# Substitutions in a nanobody against an Exiguobacterium glutaredoxin family protein

The surface this nanobody covers is mainly helical, with hydrophobic leucines and phenylalanines lying beside charged glutamate and lysine side chains. It belongs to the target, a glutaredoxin family protein from Exiguobacterium. All structures and outcomes here are computed predictions, untested by experiment.

Target sequence: MKITVYTSENCTFCKLQKEFMLEKGLNYTNVNIYESKEKFDAFKSEDGIGTPLTIVEKDNGEKVKIHGFNLLEIEKQLQLSDNN

Starting nanobody: QVQLQESGGGLVQAGGSLRLSCAVSGITFSKRSNYWYRQAPGKQRELVAIIFRSGLIGYADSAKGRFTISRDNTKNTVYLQMDNLKPEDTAVYYCNAYSRRTSYWGQGTQVTVSS

Here is the predicted structure of the unmutated complex.
């Protein structure tokens, strides 16, 4: 399972999501969309509209896109709360 | 055993205020984050407010500026102050505690806001 979070520097919800990821002990790749053209293009290729954007690539090949600060959806997709 | 008990719900007129409480037992207060969620009839549960273990606080857009999450470490209790209530705030409000990679849910308290 691979988690990527697209963020920007002036993004209050990105700060909250980073704190959430740390609290849950989730490993993820942070991509700041303004660090380079390549990173911005990657964000847009994932249909990025705003930050945060969370991409979950599961081991079975399933890919989930979570737009915005949606902790319940993150927990559901990672099965953090329902079965643990 | 972890137990969460919500209280403070009820019927209130639009523009009014309520203070919800969530008494938490069975976990150490310093190792947990606390959340308030709500679920209106026919809708999925949605986050209202969170206070992280670090003390960082977050609000859903629908709650920002009207609701305040807080906690009292001496009483092991989490609060949600709800001001300027609107009919669309009508829902069952759930407190949630997270500890050791596990979420624990209370049974919920009904909030009904009449026009």

Residues are numbered sequentially along each chain, without an antibody numbering scheme. The nanobody's binding loops are CDR1, CDR2 and CDR3.

At the start, CDR2 lies on target Leu16, Glu19 and Phe20, CDR1 hydrogen-bonds to target Glu23, and CDR3 reaches target Glu23 and Lys24. The nanobody's framework rests against target Phe13 and Leu72. Each variant is built on, and compared with, the best design so far, called the incumbent.

## Thr102 to Val

Problem: What happens when binder Thr102, in CDR3, becomes Val?

Solution: Predicted affinity is about the same, and the starting design remains the incumbent. Valine replaces threonine's hydroxyl with a methyl group, but neither residue keeps steady contact with the target.

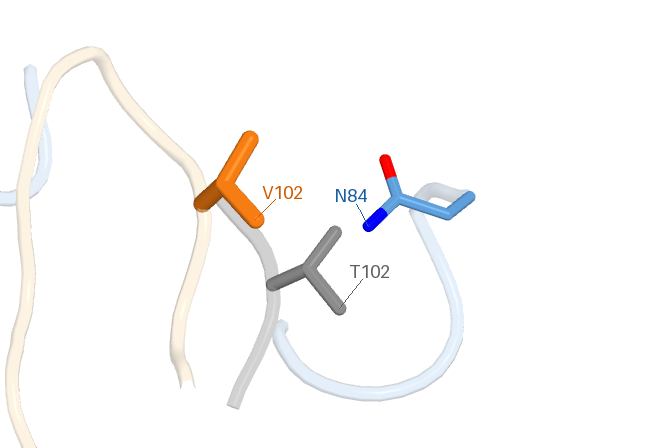
Thr102 to Val with target Asn84, showing the old side chain in gray, the new one in orange and the target in blue. Only one of the repeated predictions is pictured each time, with dashes for its possible hydrogen bonds; the text counts only contacts that most of the models share.

## Phe52 to His

Problem: How does the design fare with His for Phe52 in CDR2?

Solution: The substitution is predicted to weaken binding, so Phe stays. Phenylalanine packs against target Glu19 and Phe20, whereas histidine yields no reliable pose. A smaller, more polar ring probably suits this partly hydrophobic patch less well.

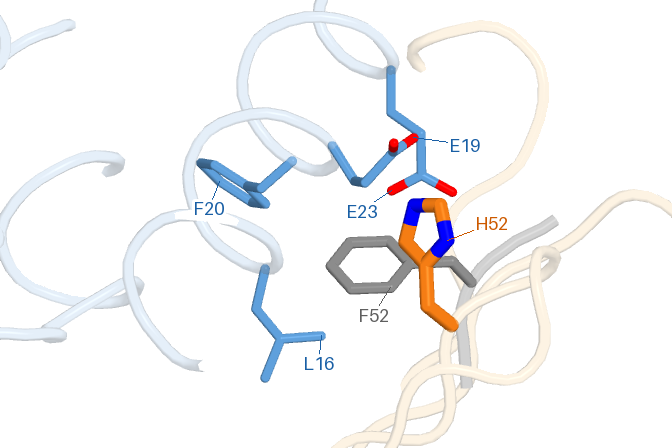
Phe52 to His, with target Leu16, Glu19, Phe20 and Glu23.

## Phe52 to Arg

Problem: What if binder Phe52 becomes Arg?

Solution: Predicted affinity is lower, and the variant is dropped. Arginine could in principle pair with the nearby target glutamates, but its placement is uncertain. Charge seems a poor replacement for a ring lying against target Phe20.

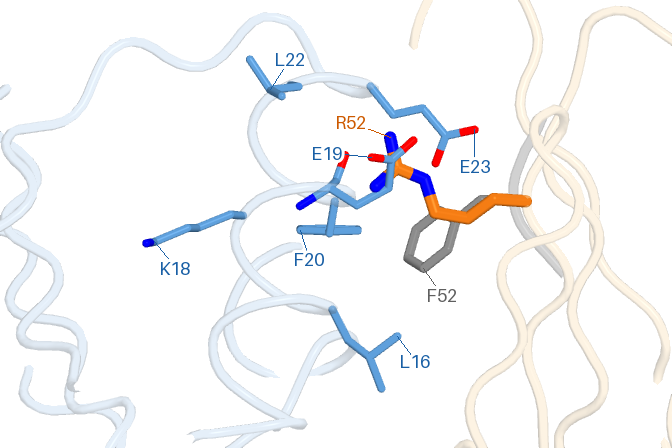
Phe52 to Arg, overlaid on the earlier design's pose, with target residues including Leu16, Glu19, Phe20 and Glu23.

## Ile57 to Phe

Problem: What does Phe do in place of Ile57 in CDR2?

Solution: It leaves predicted affinity essentially unchanged, and Ile is retained. Both side chains only graze target Leu16, so the larger ring appears to find no extra surface to cover.

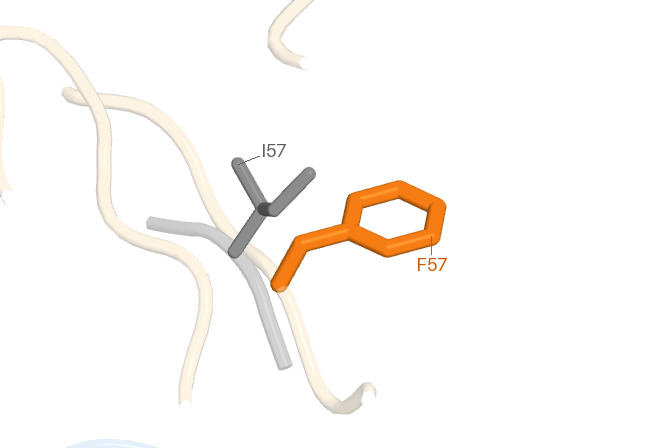
Ile57 to Phe, with no target residue near enough to be drawn.

## Ser33 to Arg

Problem: What follows from changing Ser33, in CDR1, to Arg?

Solution: Binding is predicted to weaken, so Ser stays. Serine hydrogen-bonds to target Glu23, while the arginine variant cannot be placed with confidence. Although its charge complements glutamate, arginine may be too long for a spot that a short hydroxyl side chain already serves.

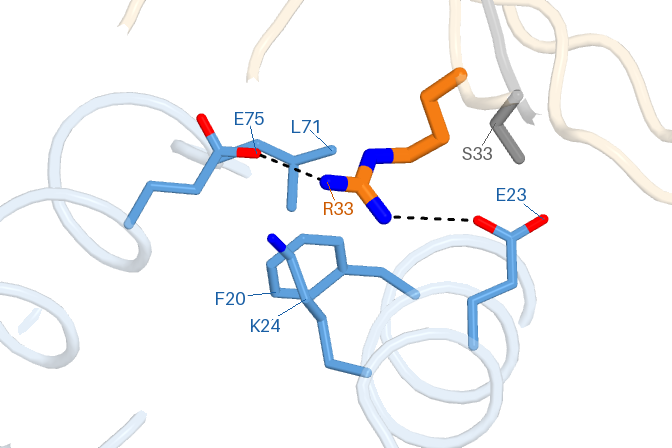
Ser33 to Arg, with target Phe20, Glu23, Lys24, Leu71 and Glu75.

## Ser103 to Val

Problem: How does Val compare with Ser103 in CDR3?

Solution: The two are about level in predicted affinity, and the incumbent stands. Serine just brushes target Lys24 and Ser81. The valine variant's pose is uncertain, so its contacts cannot be assessed.

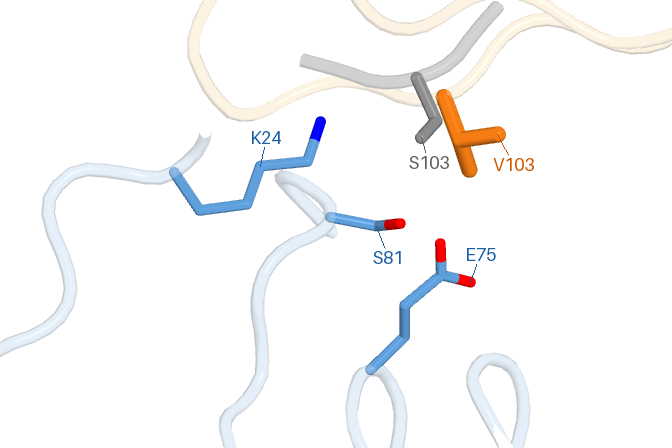
Ser103 to Val, with target Lys24, Glu75 and Ser81.

## Arg53 to Lys

Problem: What is the effect of Lys for Arg53 in CDR2?

Solution: Predicted affinity hardly moves, and Arg is kept. Arginine makes only glancing contact with target Glu23, and lysine gives no dependable pose. Preserving the positive charge at a marginal contact may explain the similar result.

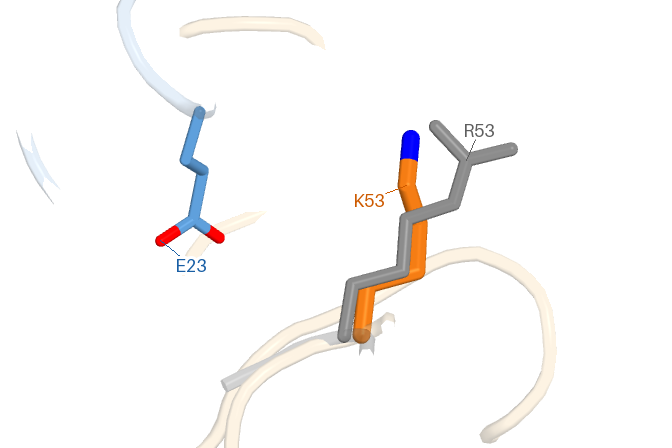
Arg53 to Lys, with target Glu23.

## Ser33 to Asp

Problem: What happens with Asp in place of binder Ser33?

Solution: This variant has lower predicted affinity and is set aside. Its pose is unresolved, but aspartate would put a negative charge where serine hydrogen-bonds to the acidic target Glu23. Together with the arginine result, this suggests the site prefers a small, neutral hydrogen-bond donor.

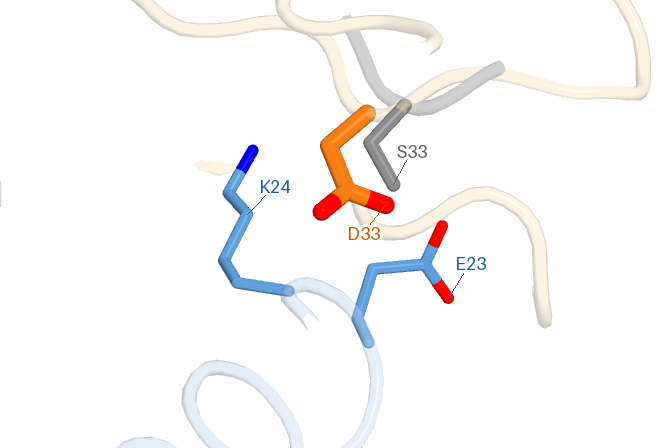
Ser33 to Asp, with target Glu23 and Lys24.

## Ser103 to Arg

Problem: How does the design respond when binder Ser103 becomes Arg?

Solution: The substitution is predicted to strengthen binding, and this variant becomes the incumbent. Where serine was barely in contact, arginine packs against target Leu72, forms a salt bridge with target Glu75 and makes a backbone-to-backbone hydrogen bond with target Asn83. Reach and positive charge, both absent in valine, probably account for the gain.

Elsewhere, binder Tyr98 stops packing on target Glu23 and hydrogen-bonds to target Glu75. Binder Arg53 gains a backbone hydrogen bond to target Glu23, and binder Trp105 gains a hydrogen bond to target Asp82.

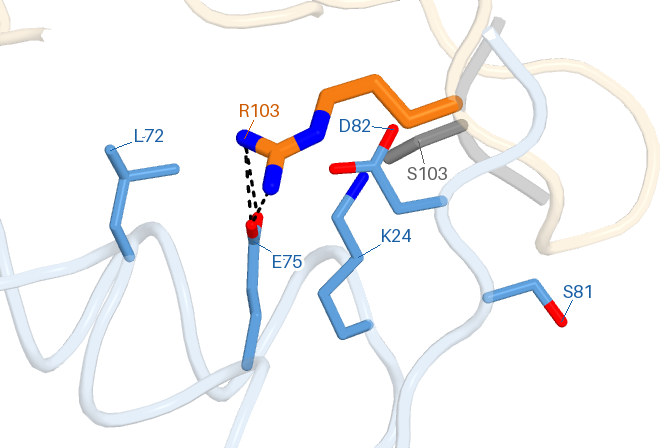
Ser103 to Arg, with target Lys24, Leu72, Glu75, Ser81 and Asp82.

## Phe52 to His, with Arg103

Problem: With Arg103 in the binder, what does Phe52 to His do?

Solution: Predicted affinity falls, so Phe remains. Phenylalanine here packs on target Leu16, Glu19, Phe20 and Glu23. Histidine keeps Leu16 and Glu19 and hydrogen-bonds to Glu23, but leaves Phe20.

Binder Ser33 and Arg53 lose their hydrogen bonds to target Glu23, and binder Ser54 loses its bond to target Glu19. New packing by binder Leu47 on target Phe13 and binder Leu56 on target Thr12 apparently does not compensate.

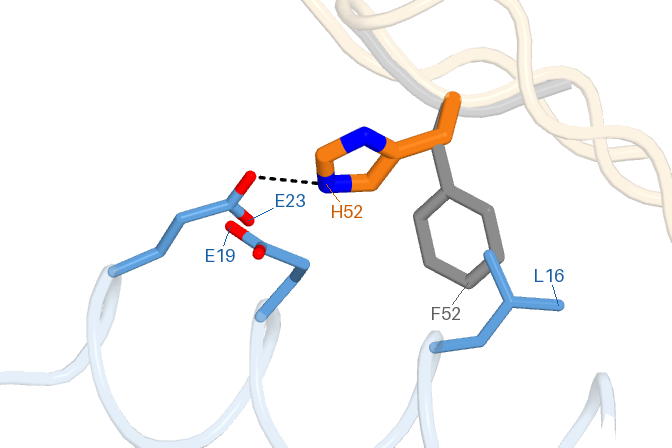
Phe52 to His, with the old binder overlaid on the new pose and target Leu16, Glu19 and Glu23 drawn.

## Phe52 to Arg, with Arg103

Problem: On the same incumbent, what does Phe52 to Arg do?

Solution: Predicted affinity is far lower, and the variant is discarded. Phenylalanine's broad contact with the target helix gives way to an uncertain pose. A flexible, charged side chain probably cannot reproduce the ring's fit against target Leu16 and Phe20.

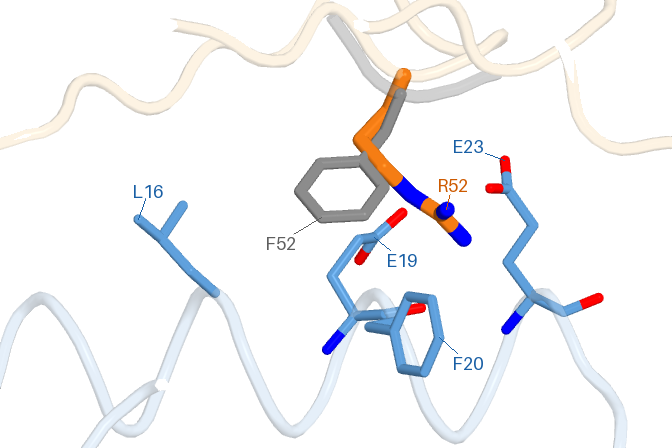
Phe52 to Arg, overlaid on the earlier design's pose, with target Leu16, Glu19, Phe20 and Glu23.

## Thr102 to Arg

Problem: What comes of replacing binder Thr102 with Arg?

Solution: Predicted affinity is higher, making this the new incumbent, with both Arg102 and Arg103. Threonine packs on target Asn83 in the previous incumbent, and arginine does too, so the differences lie nearby.

Binder Tyr98 gives up its hydrogen bond to target Glu75, packs on target Leu80 and Ser81, and bonds to the Leu80 backbone. Binder Arg103 loses its backbone-to-backbone bond with target Asn83, and binder Trp105 its bond to target Asp82. The benefit may be indirect, through a better fit between CDR3 and the target's C-terminal tail.

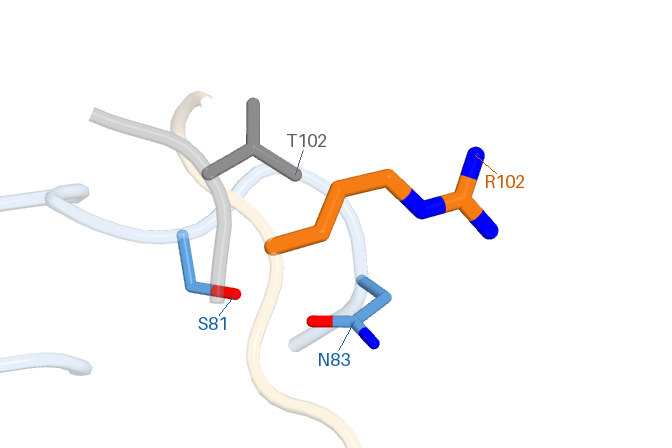
Thr102 to Arg, with target Ser81 and Asn83.

## Phe52 to His, with Arg102 and Arg103

Problem: How does Phe52 to His fare alongside binder Arg102 and Arg103?

Solution: It is predicted to weaken binding greatly, and Phe is kept. Histidine again holds target Leu16 and Glu19, loses target Phe20 and hydrogen-bonds to target Glu23, while binder Ser33 loses its own bond to that glutamate.

The binder's Leu47 and Ile50 gain packing, but its Leu56 leaves target Glu19 and its Asp61 leaves target Phe13. The recurring pattern suggests that histidine gives up useful aromatic contact and competes with Ser33.

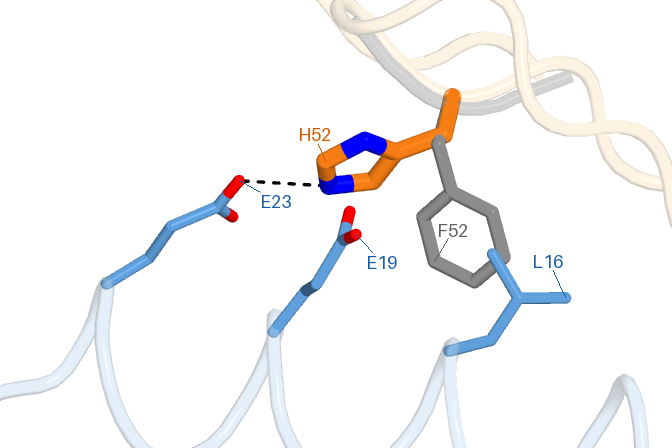
Phe52 to His, with the old binder laid onto the new pose beside target Leu16, Glu19 and Glu23.

## Arg102 to Leu

Problem: What if binder Arg102 becomes Leu?

Solution: Weaker binding is predicted, so Arg stays. Leucine does not maintain the contact with target Asn83, and binder Tyr98 loses its hold on target Leu80 and Ser81, although binder Leu56 picks up target Lys15. Since valine also made no steady contact here, hydrophobic side chains seem to offer little beside this polar tail.

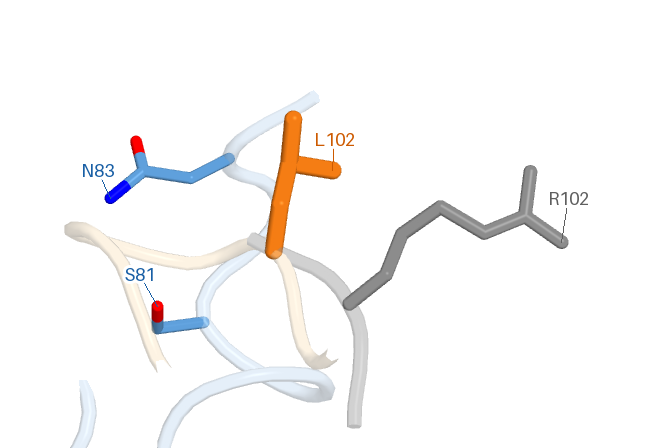
Arg102 to Leu, with target Ser81 and Asn83.

## Leu56 to Thr

Problem: What does Thr do in place of Leu56 in CDR2?

Solution: Predicted affinity drops sharply, and Leu is retained. Leucine packs against target Leu16 and Glu19, which the shorter, more polar threonine scarcely reaches. Across the interface, binder Tyr98 also stops packing on target Leu80 and Ser81. Leucine's hydrophobic bulk may therefore help seat the whole nanobody.

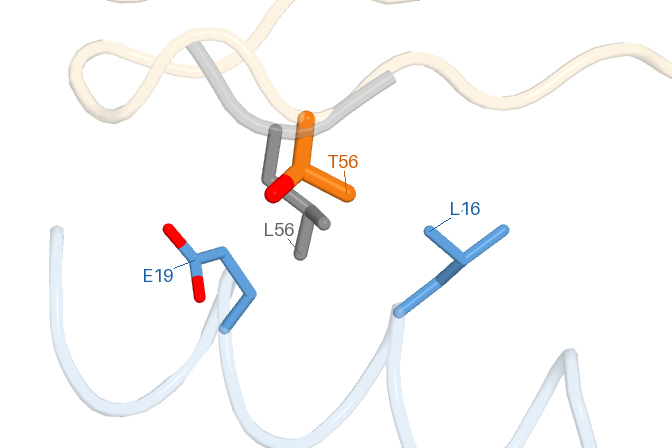
Leu56 to Thr, with target Leu16 and Glu19.

## Phe29 to Val

Problem: What is the result of changing Phe29, in CDR1, to Val?

Solution: Binding is predicted to strengthen, and the variant takes over as incumbent. Neither residue touches the target steadily, so the contacts do not explain the gain. An effect on the shape of CDR1 is possible but speculative.

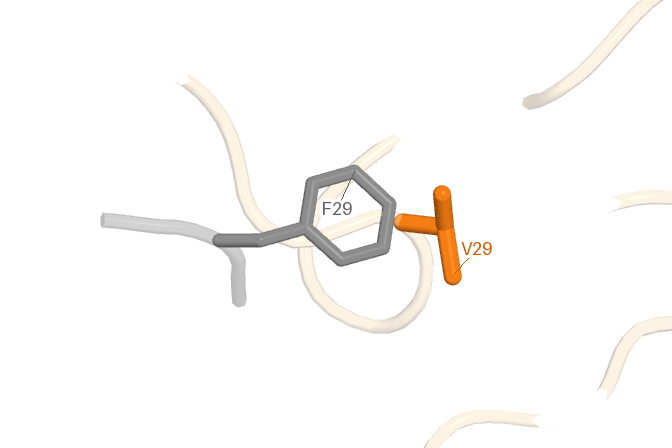
Phe29 to Val, with the old binder overlaid on the new pose and no target residue near enough to be drawn.

## Tyr98 to Ser

Problem: How does the design fare when Tyr98, in CDR3, becomes Ser?

Solution: Its predicted affinity is lower, so Tyr stays. Tyrosine packs on target Lys24, Glu75, Leu80 and Ser81 and hydrogen-bonds to the Leu80 backbone. Serine manages only a hydrogen bond to Lys24.

Binder Ser99 and Arg100 gain contact with target Lys24, and binder Tyr104 with target Asn84. However, binder Arg101 loses its contacts with target Gln79 and Leu80 and its salt bridge to target Asp82. The large ring probably holds the loop against the tail.

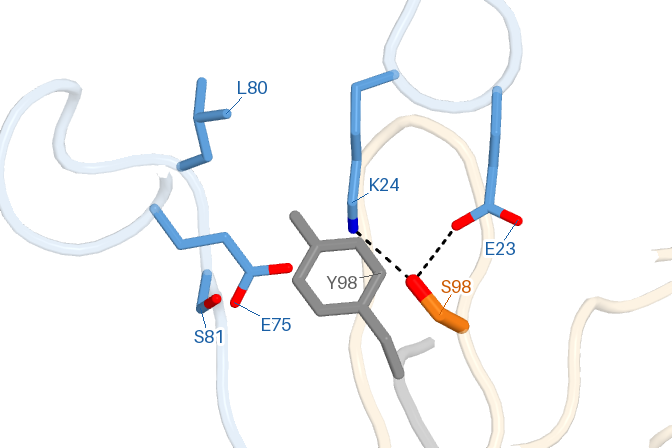
Tyr98 to Ser, with target Glu23, Lys24, Glu75, Leu80 and Ser81.

## Ile50 to Lys

Problem: What follows from Lys in place of Ile50 in CDR2?

Solution: The substitution is predicted to weaken binding severely and is dropped. Isoleucine only lightly touches target Leu71, and lysine leaves the pose unresolved. A charge may be costly in these hydrophobic surroundings, even where the original contact is slight.

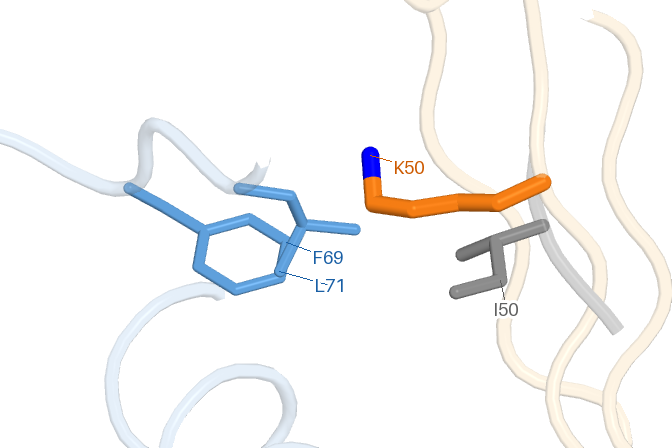
Ile50 to Lys, with target Phe69 and Leu71.

## Arg32 to Tyr

Problem: What happens when Arg32, in CDR1, becomes Tyr?

Solution: Predicted affinity is much lower, and the incumbent stands. Arginine has no steady target contact and the tyrosine variant has no reliable pose, so the contacts offer no explanation.

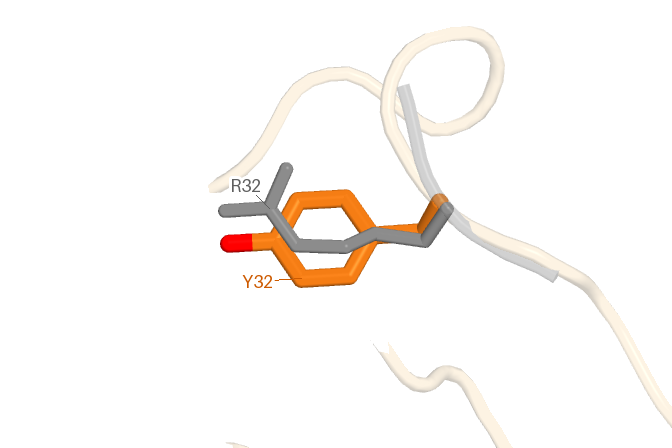
Arg32 to Tyr, with no target residue near enough to be drawn.

## The final design

The best design carries Ser103 to Arg, Thr102 to Arg and Phe29 to Val. Its predicted affinity is far higher than the starting design's, and its interface is modelled with moderate confidence.

Final nanobody: QVQLQESGGGLVQAGGSLRLSCAVSGITVSKRSNYWYRQAPGKQRELVAIIFRSGLIGYADSAKGRFTISRDNTKNTVYLQMDNLKPEDTAVYYCNAYSRRRRYWGQGTQVTVSS

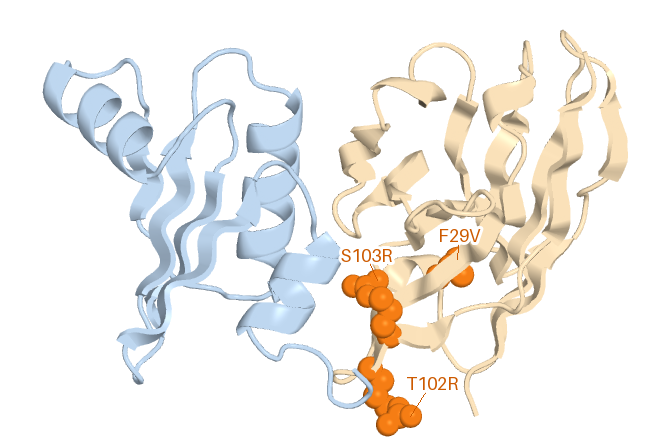
The whole final complex, with the target in pale blue, the binder in pale orange and side chains that differ from the start as orange spheres.

## What this target wants from a binder

Over target Leu16, Glu19 and Phe20, the predictions favor hydrophobic cover from binder Phe52 and Leu56. Beside them, the small hydroxyl side chains of binder Ser33 and Ser54 hydrogen-bond to target Glu23 and Glu19. Binder Tyr35, Tyr37, Leu47 and Trp105 cover target Phe69, Leu71 and Leu72, though no substitution tests them.

Around target Glu75 and the tail, the predictions favor a large aromatic residue at binder position 98 and long, basic side chains at 102 and 103. Binder Arg103 pairs with target Glu75 despite lying near the like-charged target Lys24, and binder Arg101 pairs with target Asp82. Binder Val29 and Arg32 are also preferred, for reasons the contacts do not reveal.

In the binder, the predictions argue against His or Arg at 52, either charge at 33, Lys at 50, Tyr at 32, Leu at 102, and shrinking Leu56 or Tyr98 to a small polar residue. Positive charge is favored in CDR3 near the target's acidic residues, while the hydrophobic patches are best met by hydrophobic side chains.